A histidine flanked by an arginine-bearing loop and a hydrophobic stretch of helices marks this site on an MBL fold metallo-hydrolase from Variovorax boronicumulans, possibly one domain of the full protein. The binder is a 77-residue miniprotein.

Target sequence: MAALQVIPGHGGVFGDVERALLTARKRLAGLERDPEKHARHAMKVLMKFKLLELHAVSHAEWDAWLAGTPYFELIRARFFAGVSLEALTSDLLAELVTVGAAQSDALGVRNA

Starting binder: MSFEEYLRELLRRAREEGSVELPEEILVLLSFMKGVLDFYYEDVVRALASAEGDNSLRVVVELKDGRTKEFVVPVPN

A model of the two together, with the target as the first chain:
Amino acid sequence: MAALQVIPGHGGVFGDVERALLTARKRLAGLERDPEKHARHAMKVLMKFKLLELHAVSHAEWDAWLAGTPYFELIRARFFAGVSLEALTSDLLAELVTVGAAQSDALGVRNA
Amino acid sequence: MSFEEYLRELLRRAREEGSVELPEEILVLLSFMKGVLDFYYEDVVRALASAEGDNSLRVVVELKDGRTKEFVVPVPN
């Protein structure tokens, strides 16, 4: 979700508009400099790739993949040390479901 | 397509075109995977991936202040 940036480099009338946009982006960038938010995003991207691969998967297989993929535990340990892997990944899946990127029910997890 | 298949395709394209610009989501995933986190994503102008050897991508991240960050991502066969 990071903003695309256009490098400002021109003076004159056009440069005034670009500088105003850059100033606004600096304020937003301060609000977006949240390593934990970016860590959550990284984990969700990998989860979404797996759902695109699998289309549908049982809860048991999904949980096994999360536990067996070192990426998640490495990020958890570095950025979310007070949260269990199970709680963190359950919360991330819920976010994906909320935004319509995944579905979860009694049978398992599906790409949406 | 799996993430591994995505990386293989990215490597193929990088060889054919010299480099490929990475979507932000892919940069975030790869930088976290490699632990290269000493920059802010909001400061990124663009990120380019190019082939390095037979089985790797070199990622170069261009920042607003003219600095670059580089790292290498292995591409599984």

All structures and binding effects here are predicted by a model, and none is an experimental finding. At the start, the binder's second helix lays Val28, Leu29 and Phe32 against the target's helices, and the following loop reaches target Arg33 and His38. Each step changes binder residues in the incumbent, the best design so far.

Q: After Val28→Met/Phe32→Met/Gly35→Val, is the binder predicted to attach better?

A: No, less well, and the model cannot place it reliably. Val28 lay against target His41 and Ala42, Phe32 filled a patch including His38, Ala39, Ile75 and Phe79, and loop residue Gly35 grazed Arg78. Flexible methionines may fit poorly, but no change is tested alone.

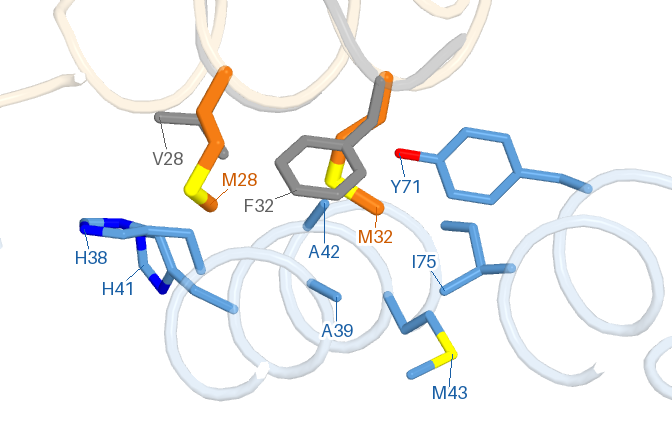
Phe32→Met and Val28→Met near target His38, His41 and Ala42, with old side chains gray, new ones orange and target residues blue. Throughout, dashed lines are the polar contacts of just the one model drawn; the discussion ignores those that don't recur across predictions.

Q: Does the Val28→Ala/Leu29→Phe/Tyr41→Asp variant hold the target more tightly?

A: Seemingly not; its predicted grip loosens and its position is uncertain. Leu29 nestled among target Val45, Leu46, Phe49 and Tyr71, where a ring may be too bulky. The other changes shrink side chains that touched target His41, Ala42 and His38.

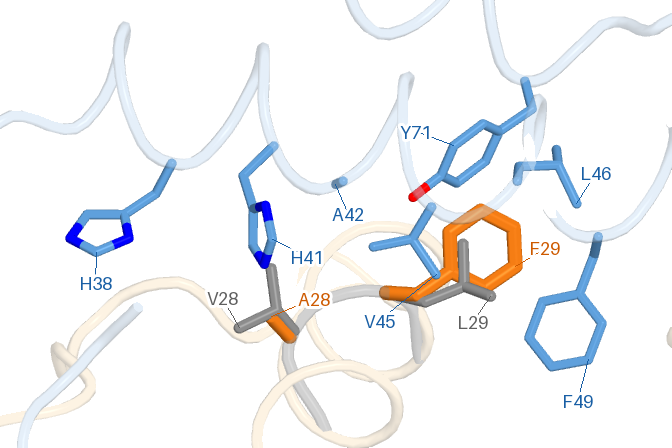
Leu29→Phe and Val28→Ala near target Ala42, Val45, Leu46 and Phe49.

Q: Would Glu24→Phe/Leu37→Pro/Val44→Lys disrupt binding?

A: No, predicted binding looks undisturbed, and the incumbent stays. Phe24, on the second helix, finds target Leu28, while Pro37 gives up the leucine's contact with target Phe79. Position 44 has no lasting contact either way. Gains and losses may cancel.

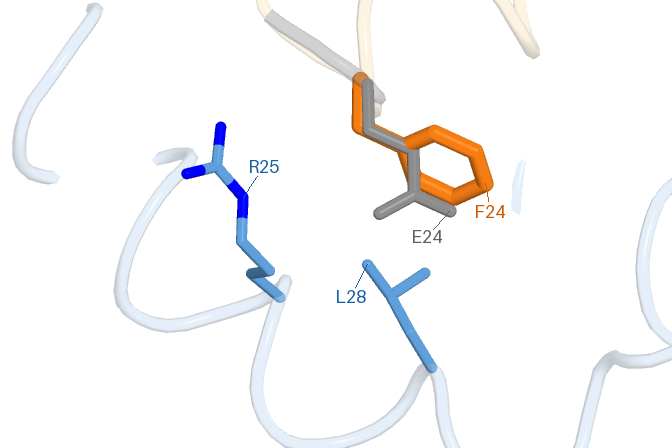
Glu24→Phe beside target Arg25 and Leu28.

Q: Is attachment expected to improve after Leu29→Phe/Phe32→Tyr/Glu42→Gln?

A: No, it is far weaker, with no dependable placement. Two central hydrophobic residues grow, possibly crowding the target's helices, and the loop glutamate that hydrogen-bonded to target His38 loses its charge. Their effects cannot be separated.

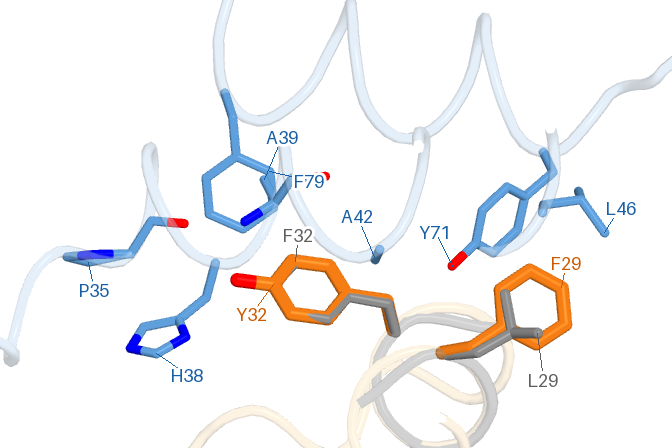
Phe32→Tyr and Leu29→Phe near target His38, Ala42, Leu46 and Tyr71.

Q: Does the Leu37→Val variant hold on more tightly?

A: Seemingly not; its modelled grip loosens greatly and no clear arrangement emerges. Leu37 rested on target Phe79. Proline was tolerated here alongside other changes, so lost reach is an incomplete explanation; branching next to the backbone may also disturb the loop.

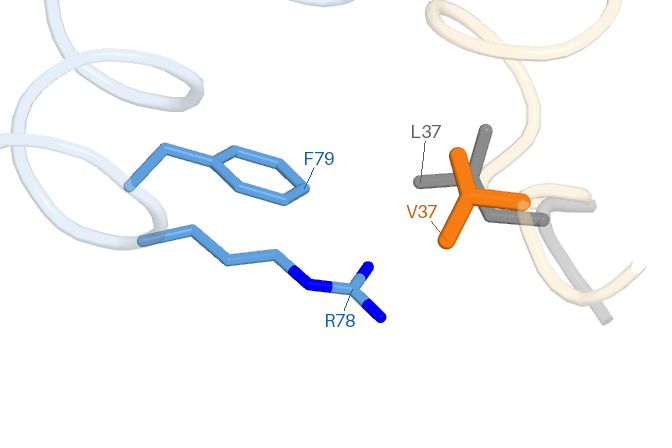
Leu37→Val beside target Arg78 and Phe79.

Q: Would Glu25→Asp disrupt binding?

A: No, it greatly enhances predicted binding, and this variant becomes the incumbent. Glu25, early in the second helix, only leaned on target Val45. Aspartate keeps that contact and hydrogen-bonds to target His41, probably because the shorter side chain holds its carboxylate at a suitable distance.

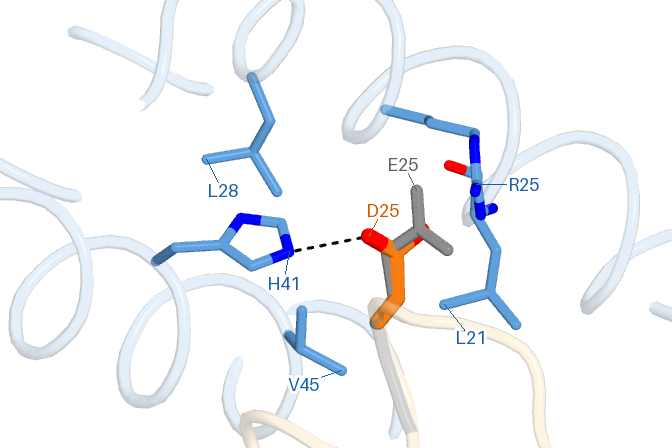
Glu25→Asp beside target His41 and Val45.

Q: With Glu42→Lys, does the model have the binder attaching better?

A: No, far less well, and it cannot settle where the binder sits. In the incumbent, Glu42 forms a salt bridge with target Arg33. Lysine would replace that attraction with likely repulsion.

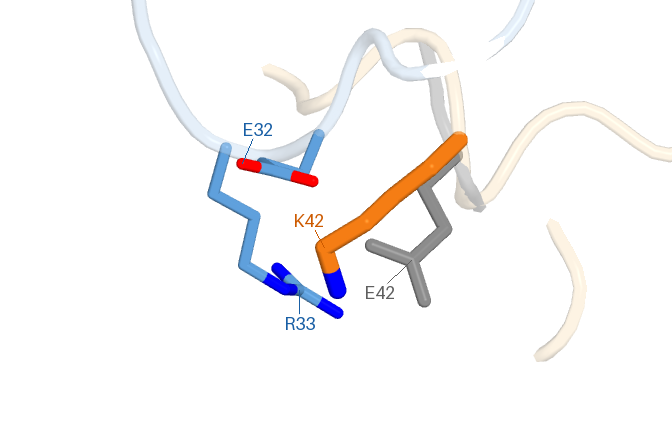
Glu42→Lys beside target Glu32 and Arg33.

Q: Does the Phe32→His variant hold on more tightly?

A: Seemingly yes; its predicted grip firms, making it the incumbent. Histidine keeps the contacts with target His38, Ala39, Ala42 and Phe79 but loses Ile75. A smaller, more polar ring may suit this partly polar patch, though no new contact explains the gain.

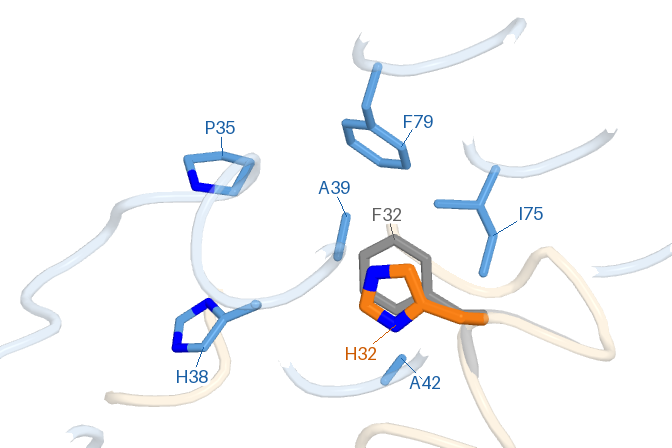
Phe32→His among target His38, Ala39, Ala42, Ile75 and Phe79.

Q: Would Glu16→Leu/Gly35→Glu/Tyr41→Leu disrupt binding?

A: Yes, severely, in the model. Position 16, on the first helix, stays clear of the target. Glu35 gains a salt bridge with target Arg78, but Leu41 touches target Leu31 in place of His38, and binder Glu42 loses its hydrogen bond to that histidine. The loop's weakened hold on it may outweigh the new bridge.

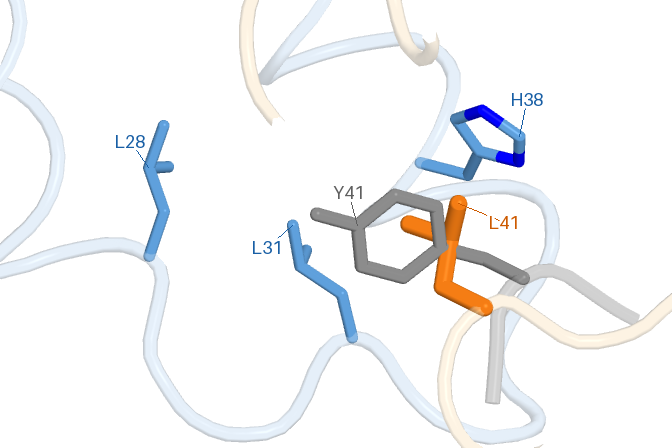
Tyr41→Leu near target Leu28, Leu31 and His38.

Q: After Tyr40→Arg, is attachment predicted to be better?

A: No, much worse. The loop tyrosine lay against target Arg33. Arginine touches target Glu32 but brings positive charge close to Arg33, and binder Asp43 and Glu42 lose their bonds to target Arg33 and His38, respectively. Repulsion plausibly unsettles the loop.

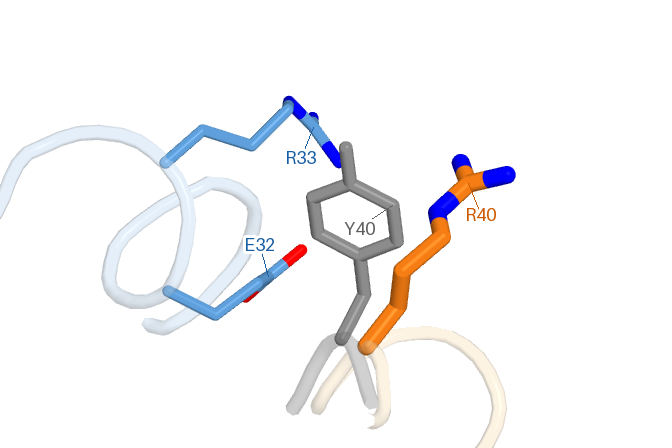
Tyr40→Arg beside target Glu32 and Arg33.

Q: Does the Asp43→Glu variant hold on more tightly?

A: Seemingly not; its computed grip loosens sharply. Both acids form a salt bridge with target Arg33, but binder Glu42 now loses its bond to target His38, and binder Leu29 leaves target Phe49. The extra length may preserve the bridge at its neighbours' expense.

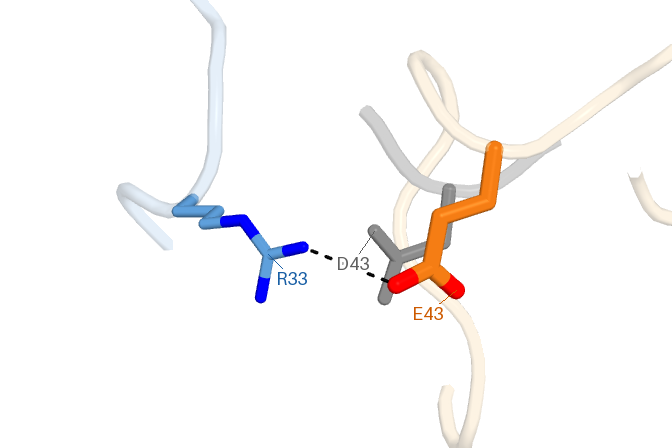
Asp43→Glu beside target Arg33.

Q: Would Tyr6→Phe/Asp25→Glu/Tyr40→Asp disrupt binding?

A: Yes, predicted binding suffers badly and the binder shifts. On the first helix, Phe6 keeps target Phe49 but loses Phe14, Val17 and the tyrosine's hydrogen bond to Glu18. Glu25 touches target His41 without bonding to it, undoing the earlier gain. Asp40's new salt bridge with target Arg33 does not compensate.

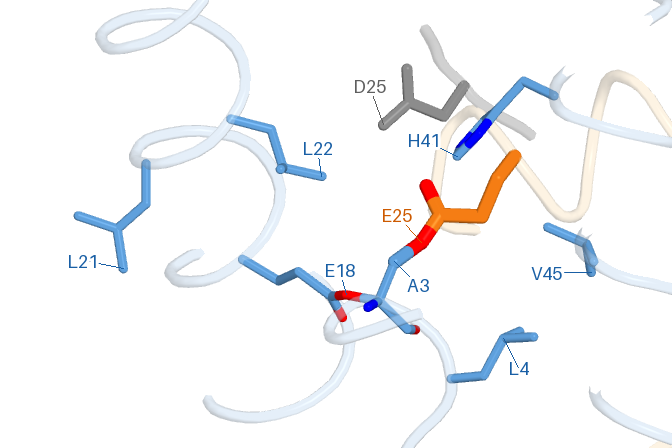
Asp25→Glu near target Leu21, His41 and Val45.

Q: Is the binder expected to attach better after Pro23→Arg?

A: No, less well. Just before the second helix, proline touched target Glu18. Arginine adds hydrogen bonds to the backbone of target Glu18 and Leu21, but approaches the like-charged Arg25, and binder Asp25 loses its bond to target His41. Those costs may dominate.

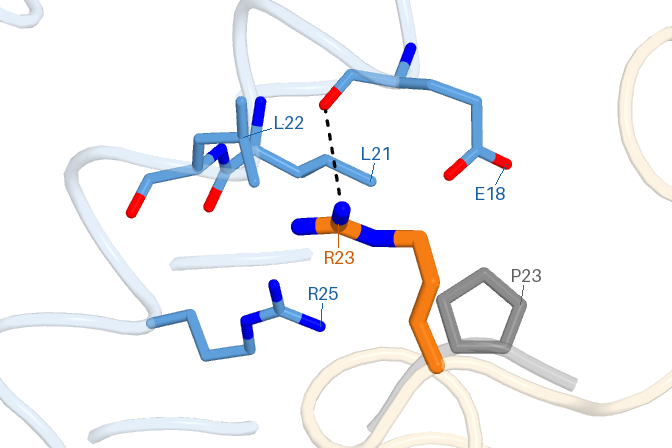
Pro23→Arg near target Glu18, Leu21 and Arg25.

Q: Does the Tyr6→Phe/Glu24→Pro/His32→Ile variant hold on more tightly?

A: Seemingly not; its predicted grip is far looser and the binder moves. Pro24 rests on target Arg25, and Ile32 keeps the histidine's contacts while adding target Ile75. However, Phe6 cannot hydrogen-bond to target Glu18, and binder Glu42 lets go of target His38. No single change can be blamed.

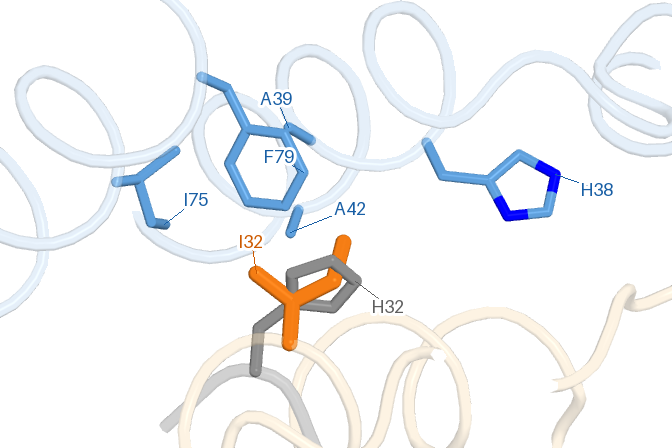
His32→Ile among target His38, Ala42, Ile75 and Phe79.

Q: Would Val28→Thr disrupt binding?

A: Yes, modelled binding weakens. Threonine retains target His41 and Ala42 and adds His38, so lost contacts are not the explanation. It swaps a methyl for a hydroxyl, which may be costly to bury without a bonding partner.

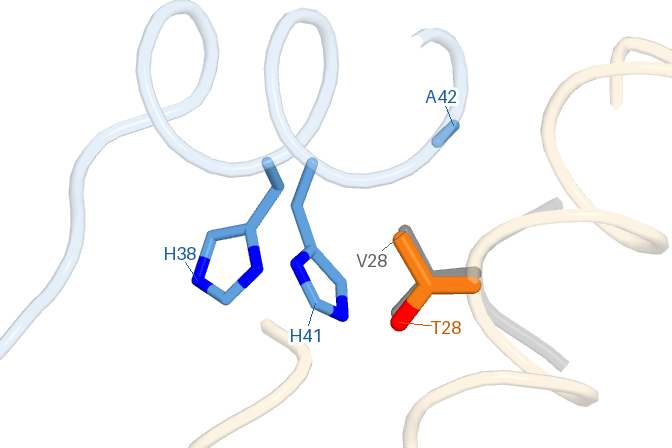
Val28→Thr beside target His38, His41 and Ala42.

Q: After Pro23→Ser/Glu24→Tyr/Lys34→Ala, is the binder predicted to attach better?

A: Yes, far better, and it becomes the incumbent. Where Glu24 only brushed target Arg25, tyrosine lies against target Leu28, Leu31, His38 and His41 and hydrogen-bonds to His38. Ser23 gives up the contact with target Glu18, and position 34 makes no lasting contact before or after. Tyrosine is the likeliest contributor, though it is not tested alone.

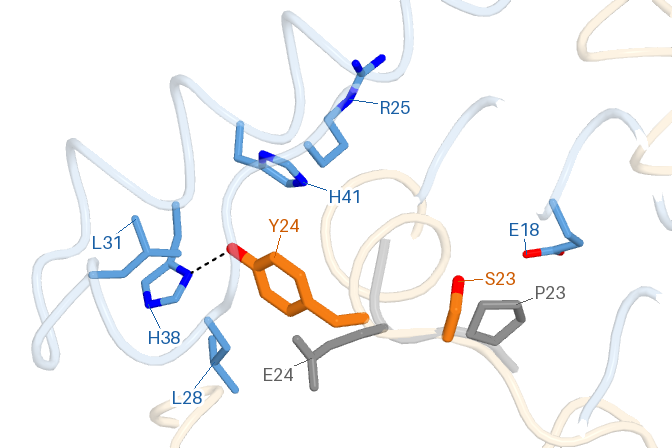
Glu24→Tyr and Pro23→Ser near target Glu18, Leu28, Leu31, His38 and His41.

This design is the best overall, with a confidently modelled interface and far better predicted binding than the start. It carries Pro23→Ser/Glu24→Tyr/Glu25→Asp/Phe32→His/Lys34→Ala.

Final binder: MSFEEYLRELLRRAREEGSVELSYDILVLLSHMAGVLDFYYEDVVRALASAEGDNSLRVVVELKDGRTKEFVVPVPN

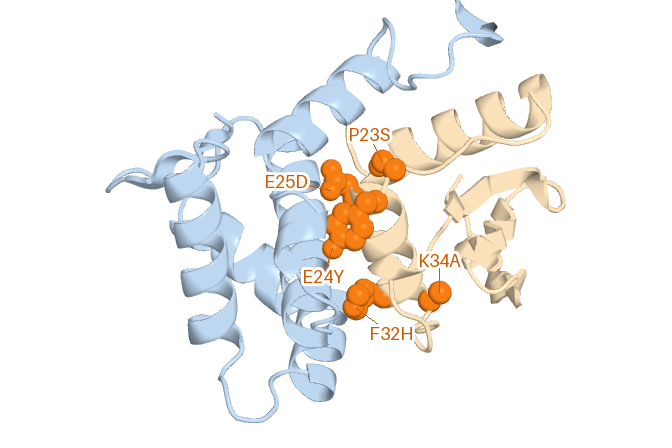
The final complex, with the target pale blue, the binder pale orange and side chains that differ from the start as orange spheres.

The predictions favor a binder that engages both target histidines: a short acid at binder position 25 bonding to His41, and Glu42 and probably Tyr24 bonding to His38. Along the second helix they favor nonpolar valine at 28, leucine at 29 against target Val45, Leu46 and Phe49, and histidine over phenylalanine at 32. Binder Tyr6 covers target Phe14, Val17 and Phe49, while binder Leu37 rests on target Phe79.

Around target Arg33, the predictions favor tyrosine at binder position 40 and acids at 42 and 43, with aspartate's shorter length at 43. They disfavor positive charge at 23, 40 or 42, threonine at 28 and valine at 37, as well as new salt bridges gained while hydrogen bonds to the target's histidines are lost.